# A helical minibinder against a bacterial DUF4326 protein

The starting design was a 64-residue minibinder that laid its third helix, supported by its second, against a largely helical surface of a bacterial DUF4326 domain-containing protein.

Target sequence: MPQTKVVNVNRDQYDVYIGRGSIWGNPFRIGVDGTRKEVIDKYRIYLENNEKLLYHLQTLRGKRLGCYCKPKDCHGDVIVNTLNNVLGI

Starting design: GLSIEELKKAVEAYVNREIKKHGLDSKGVKELFRKLFEKYKNNPKLFVALIKVKLKIYREEKSQ

The two are predicted to dock like this:
Amino acid sequence: MPQTKVVNVNRDQYDVYIGRGSIWGNPFRIGVDGTRKEVIDKYRIYLENNEKLLYHLQTLRGKRLGCYCKPKDCHGDVIVNTLNNVLGI
Amino acid sequence: GLSIEELKKAVEAYVNREIKKHGLDSKGVKELFRKLFEKYKNNPKLFVALIKVKLKIYREEKSQ
Repeated sequence: MPQTKVVNVNRDQYDVYIGRGSIWGNPFRIGVDGTRKEVIDKYRIYLENNEKLLYHLQTLRGKRLGCYCKPKDCHGDVIVNTLNNVLGI
Repeated sequence: GLSIEELKKAVEAYVNREIKKHGLDSKGVKELFRKLFEKYKNNPKLFVALIKVKLKIYREEKSQ
């Protein structure tokens, strides 16, 4: 099975959109809710406290996850880490 | 809040009820419990969430 990874929708083909408007979107905004690093950490806590999203992570196995963020760090990195290292599937 | 031992007992009781309720493989599910407890005992909310989620996935896979 290919590795789940985050791609930039303007540079690469993707399988699942994870940006704003999707169930995977980060509800925290840079400049409003903190720095980029703080907003990403808030997303991690948010995801870890959301049993329904944790359950649905399995649908992302082996998928290219599309957002506008890369090469900058974003919530997509949290999704990949949580799937691979926390849920471990 | 709950001590780590109280958390362990409460979640273990839940796991045992789920094994009986759904006829799950006791050995496999108890190993899952042990691994998650050792890794997440200091994060009770995440530990409980992962138990629930992984048991649901485990049950669904066994029902195929």

All structures and binding effects described here were computed, not measured.

Along helix 3, binder L46 and L50 rested on target V86, with L46 also reaching target E48. Binder K52 lay against target E51, and binder V53 against target E51, L54 and Y55. Binder K56, I57 and E60 gathered around that tyrosine, with E60 hydrogen-bonding to it and I57 also touching target Q58. Near the target's C-terminus, binder K39 and K54 hydrogen-bonded to the backbone of target N85 and L87, respectively, while binder Y40 leaned on target V86.

## Helix 3 and its flanks

The first variant combined the binder mutations N43L, L46V, V53T and I57L, which were predicted to make it far inferior to the starting design. No reliable bound arrangement emerged. Binder N43 had only grazed the target, but the other three had supplied nonpolar contacts. Shortening one, making another polar and rebranching the third plausibly spoiled the fit, although their effects could not be separated.

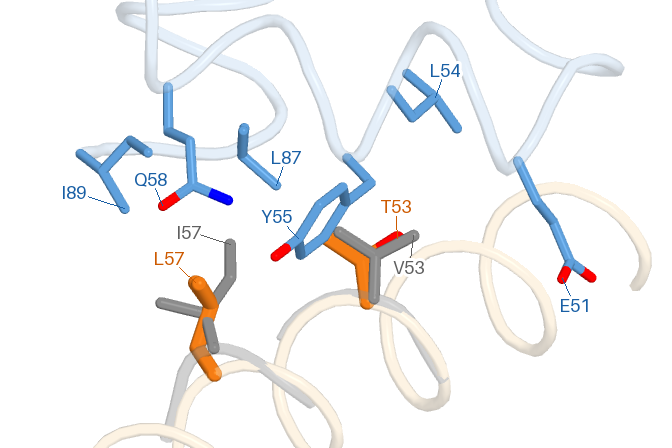
V53T and I57L, overlaid on the earlier pose, with old side chains in gray, new ones in orange and target E51, L54, Y55 and Q58 among the residues in blue. In every panel, a dashed line is a polar contact in that particular model; the description keeps to bonds found in a majority of the models.

With K39H and K52I, modelled binding weakened sharply against the starting design, and the binder's placement became uncertain. Histidine may have been too short to reach the backbone of target N85, while isoleucine removed a positive charge beside the acidic target E51.

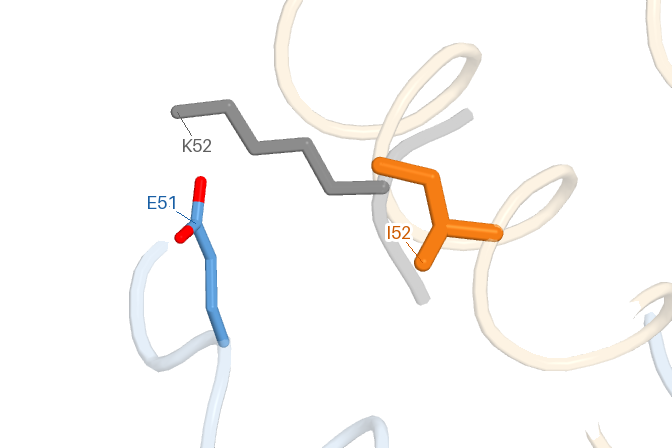
K52I beside target E51.

Once K54R and K56R were made, the predicted interaction was strengthened, and this became the best design so far. Binder R56 lay on target Y55 as the lysine had. Binder R54 kept its contact and backbone hydrogen bond with target L87 and also reached target I89. Arginine's longer side chain and flat, hydrogen-donating tip may suit this end of the target, though neither mutation was tested alone.

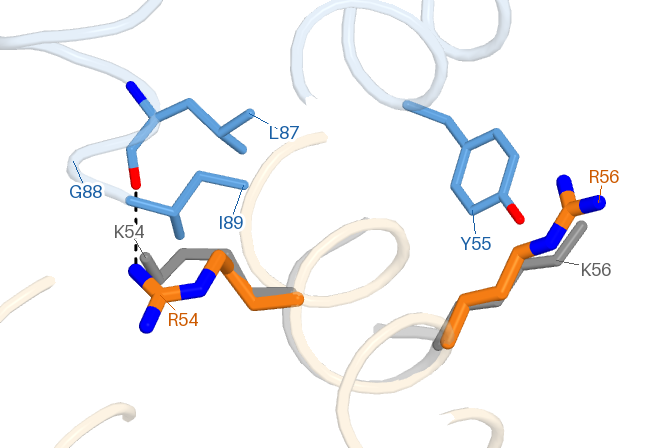
K54R and K56R with target Y55, L87, G88 and I89.

Adding K35E and S63A left expected binding about the same, so the pair was not kept. Neither position, on helix 2 and helix 3 respectively, engaged the target steadily before or after, which probably explains why even a charge reversal was tolerated.

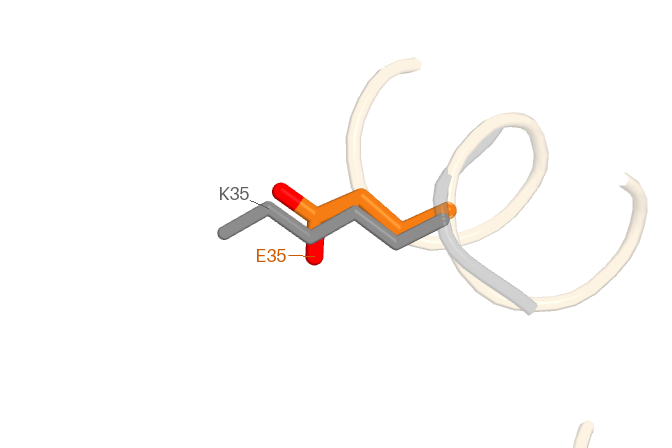
K35E, with no target residue close enough to be drawn.

After R56I and E60V, computed binding deteriorated greatly relative to the best design so far. Binder I56 touched target Q58 instead of Y55, and binder V60 lost both the hydrogen bond and the packing with that tyrosine. The whole binder shifted, giving up contacts with target N85, L87 and E51. The long, charged side chains around the tyrosine had apparently helped hold the helix in register.

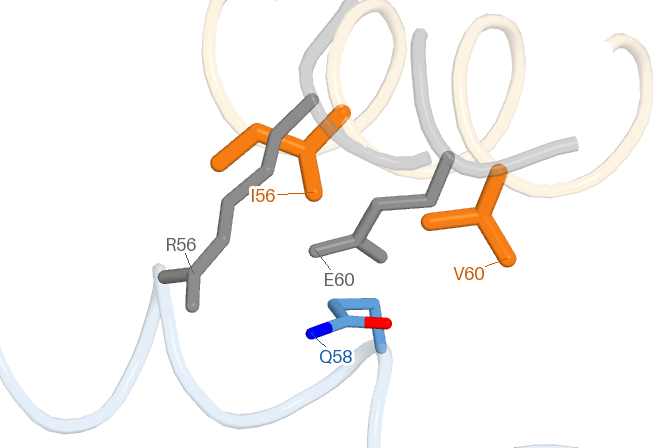
R56I and E60V near target Q58, with the old binder overlaid on the new pose.

Predicted affinity improved for K52R with K62A, and both were carried into the new best design so far. Binder R52 added a salt bridge to the existing contact with target E51, and binder K45 gained a hydrogen bond to target N49. Position 62 had no steady contact in either form, so the charge pairing was the likelier, though unproven, explanation.

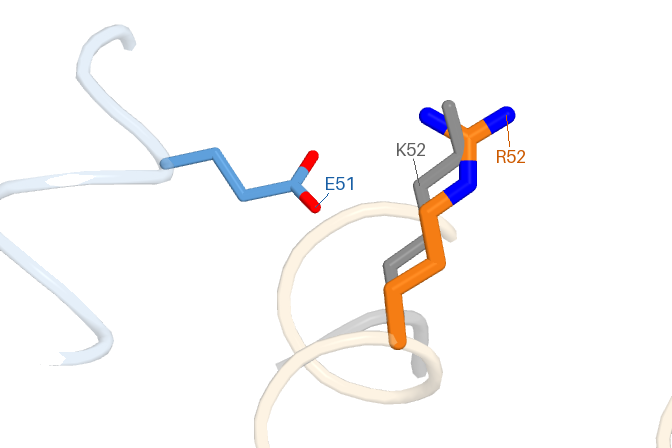
K52R beside target E51.

L46M and E60K made the binder, by prediction, far inferior to the best design so far. Binder M46 kept target E48 but lost V86, binder K60 only brushed target Y55, and binder V53 parted from target L87. Lysine cannot accept a hydrogen bond from a tyrosine hydroxyl as glutamate can, so both ends of the helix may have loosened.

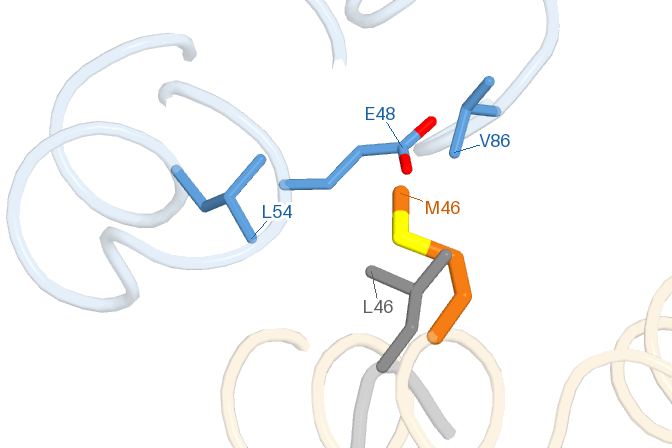
L46M with target E48, L54 and V86.

## Helix 2 and the target's last helix

With K35E, L36K, R52K and Y58M, modelled binding improved, and all four passed into the best design so far. Binder L36 had made no steady contact, whereas K36 hydrogen-bonded to the backbone of target V86 and L87. Carbonyls at the end of a helix often lack partners and welcome a positive donor, which offered a plausible reason for the gain. Binder K52 retained the salt bridge to target E51, although binder A49 lost touch with that residue. Positions 35 and 58 stayed out of contact.

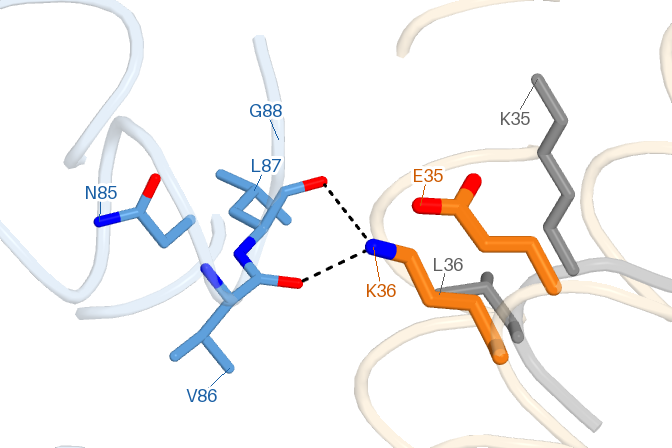
L36K and K35E with target N85, V86, L87 and G88.

Once Y40H and K45N were made, the predicted interaction was preserved at about the same level, and the variant was not adopted. Binder H40 and N45 only skimmed target V86 and N49, on which their predecessors had rested. Binder L46 gained contact with target V86, perhaps compensating.

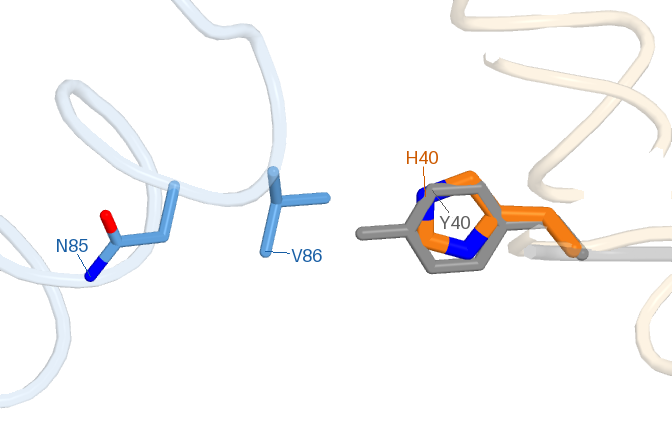
Y40H beside target N85 and V86.

Adding Y40V and K45Y instead was expected to make binding much weaker than in the best design so far. No dependable pose was found. Since lighter contact with target V86 and N49 had just been tolerated, losing those contacts seemed an incomplete explanation. Valine's poor fit in helices or tyrosine's bulk may have contributed.

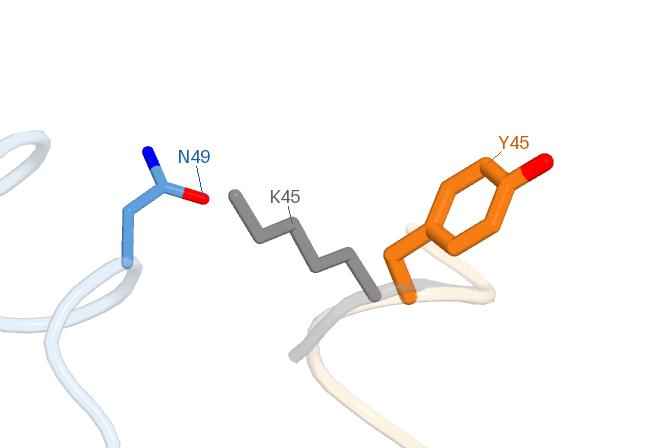
K45Y near target N49, with the variant overlaid on the earlier pose.

## Around target Y55 and the C-terminal tail

After I4P, A10L, Y40R and E60D, computed binding deteriorated severely. Binder D60 still hydrogen-bonded to target Y55 but, one methylene shorter, no longer lay against it, and binder R40 scarcely reached target V86. Positions 4 and 10, in helix 1, made no steady contact, yet a proline and a bulkier side chain there could have disturbed the binder's own fold.

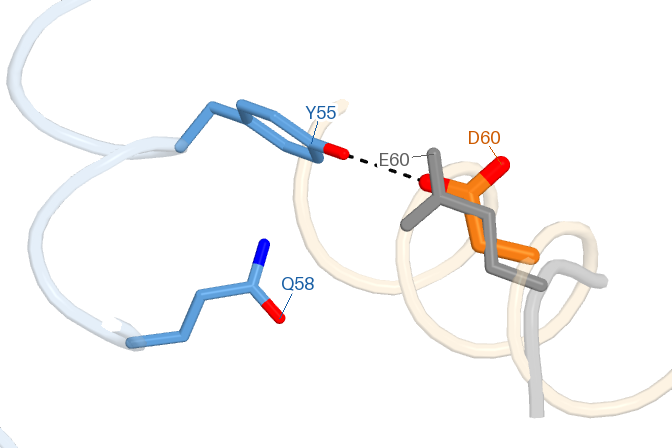
E60D with target Y55 and Q58.

Predicted affinity for K36E with R54H was badly compromised, and the binder could not be placed with confidence. Both original side chains had donated hydrogen bonds to the backbone around target L87. Glutamate's carboxylate cannot do so, and histidine is shorter than arginine and mostly neutral, so the result was consistent with this site preferring long, positive donors.

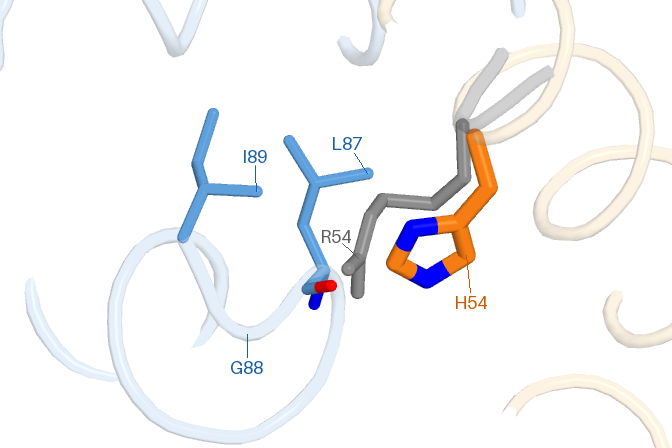
R54H near target L87, G88 and I89, with the variant overlaid on the earlier pose.

R56K and A62K left the binder on par with the best design so far in predicted binding, and were not retained. Binder K56 rested on target Y55 as arginine had, and position 62 remained free of the target. Both mutations restored starting residues, which suggested that the earlier gains had owed more to K54R and K52R than to their companions.

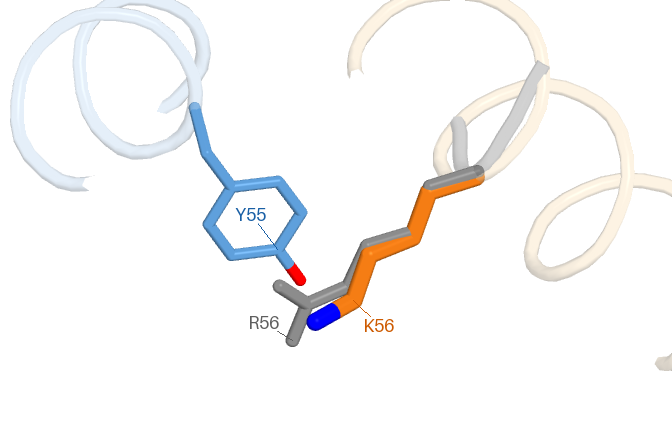
R56K beside target Y55.

With Y40V, K52N, R54E and I57E, modelled binding weakened drastically, leaving no trustworthy pose. The mutations removed the charge that had paired with target E51, replaced the donor to target L87 with an acid, and put another acid where isoleucine had met target Y55 and Q58. The ring against target V86 was gone too, so no single cause could be assigned.

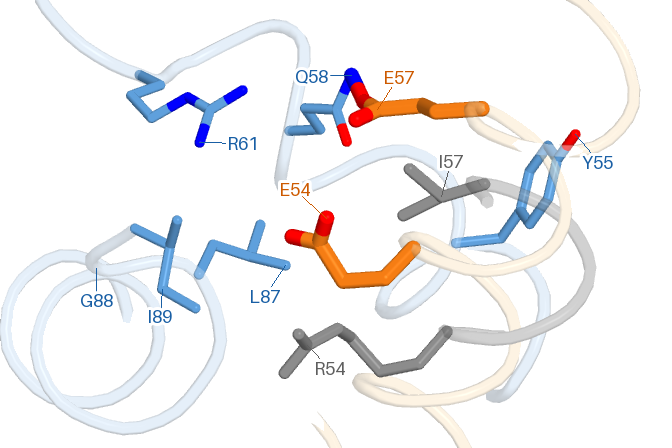
R54E and I57E with target Y55, Q58, R61, L87, G88 and I89.

After R54G and E60P, predicted binding fell far below that of the best design so far. Binder G54 lost target L87 and hardly met I89, while binder P60 lost target Y55. Binder V53 also left target L87, and a new contact between binder I57 and target I89 evidently did not make up the difference. Glycine and proline may additionally have destabilized helix 3.

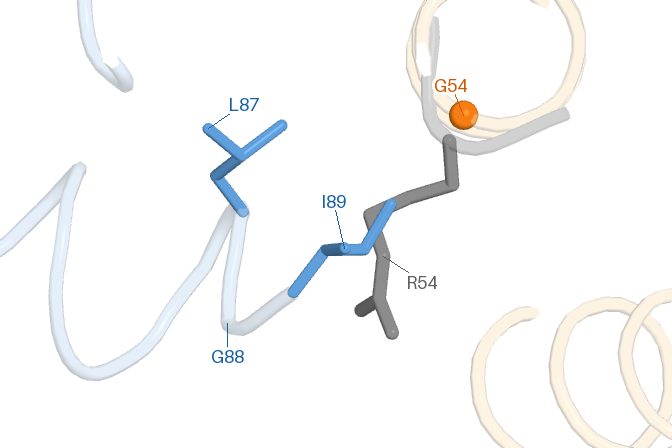
R54G with target L87, G88 and I89.

Computed affinity for R54N with E60N was heavily compromised. The asparagines kept the hydrogen bonds to the backbone of target L87 and to target Y55, but lost the packing against target L87, I89 and Y55. Hydrogen bonds alone therefore seemed insufficient: length, charge or both probably mattered at one or both positions.

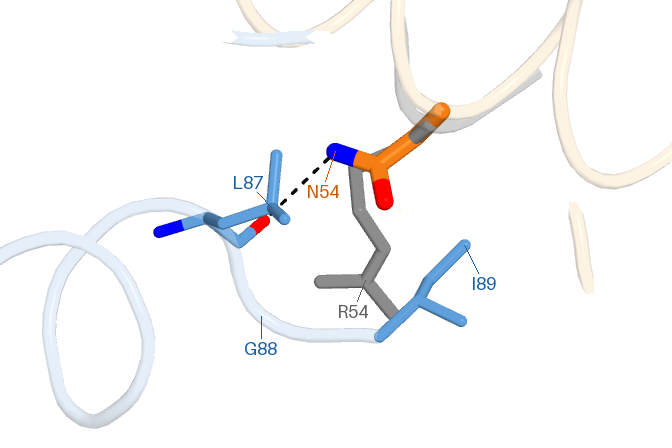
R54N with target L87, G88 and I89.

K36L and R56K were predicted to make the binder inferior to the best design so far. Binder L36 gave up the backbone hydrogen bonds to target V86 and L87, although binder L46 gained contact with the former. Binder K56 still lay on target Y55. Because R56K had been tolerated earlier, losing the lysine at position 36 was the more likely cause.

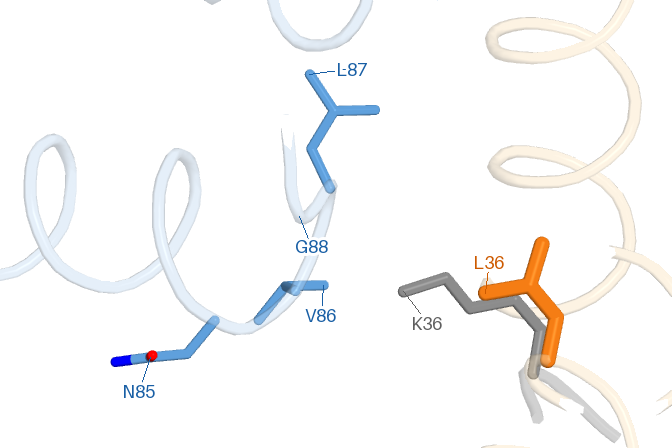
K36L with target N85, V86, L87 and G88.

## The interface as a whole

The best design overall carried K35E, L36K, K54R, K56R, Y58M and K62A, with position 52 back at lysine. It was predicted to bind far better than the starting design, and its interface was modelled with confidence.

Final design: GLSIEELKKAVEAYVNREIKKHGLDSKGVKELFREKFEKYKNNPKLFVALIKVRLRIMREEASQ

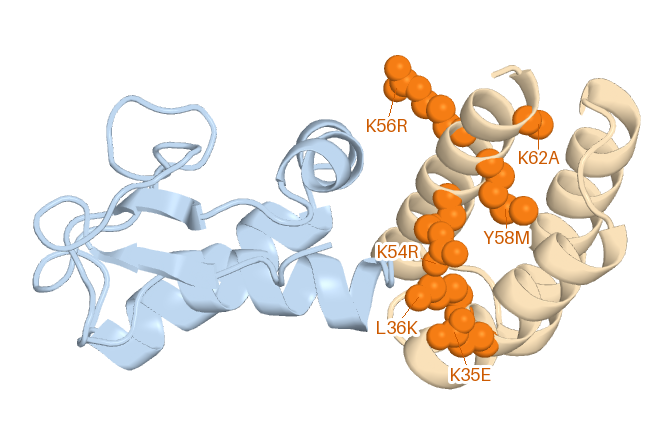
The final complex, with the target in pale blue, the binder in pale orange and side chains that differ from the start as orange spheres.

The predictions favored long, positive hydrogen-bond donors facing the target's C-terminal backbone: binder K36 for target V86 and L87, and binder R54 for target L87, with added packing on I89. They favored keeping binder L46, L50, V53 and I57 as a nonpolar strip along helix 3. Target Y55 was best served by glutamate at binder position 60 and lysine or arginine at 56, and target E51 by lysine or arginine at binder position 52. Binder positions 35, 62 and 63 appeared permissive, while 40 and 45 accepted histidine with asparagine but not valine with tyrosine.

Because mutations always came in groups, the individual preferences remained inferences. On that basis, the predictions argued against acids facing the target's tail, shorter side chains at 54 or 60 even when a hydrogen bond survived, charge reversal at 60, reshaping the nonpolar strip, and glycine or proline within the helices.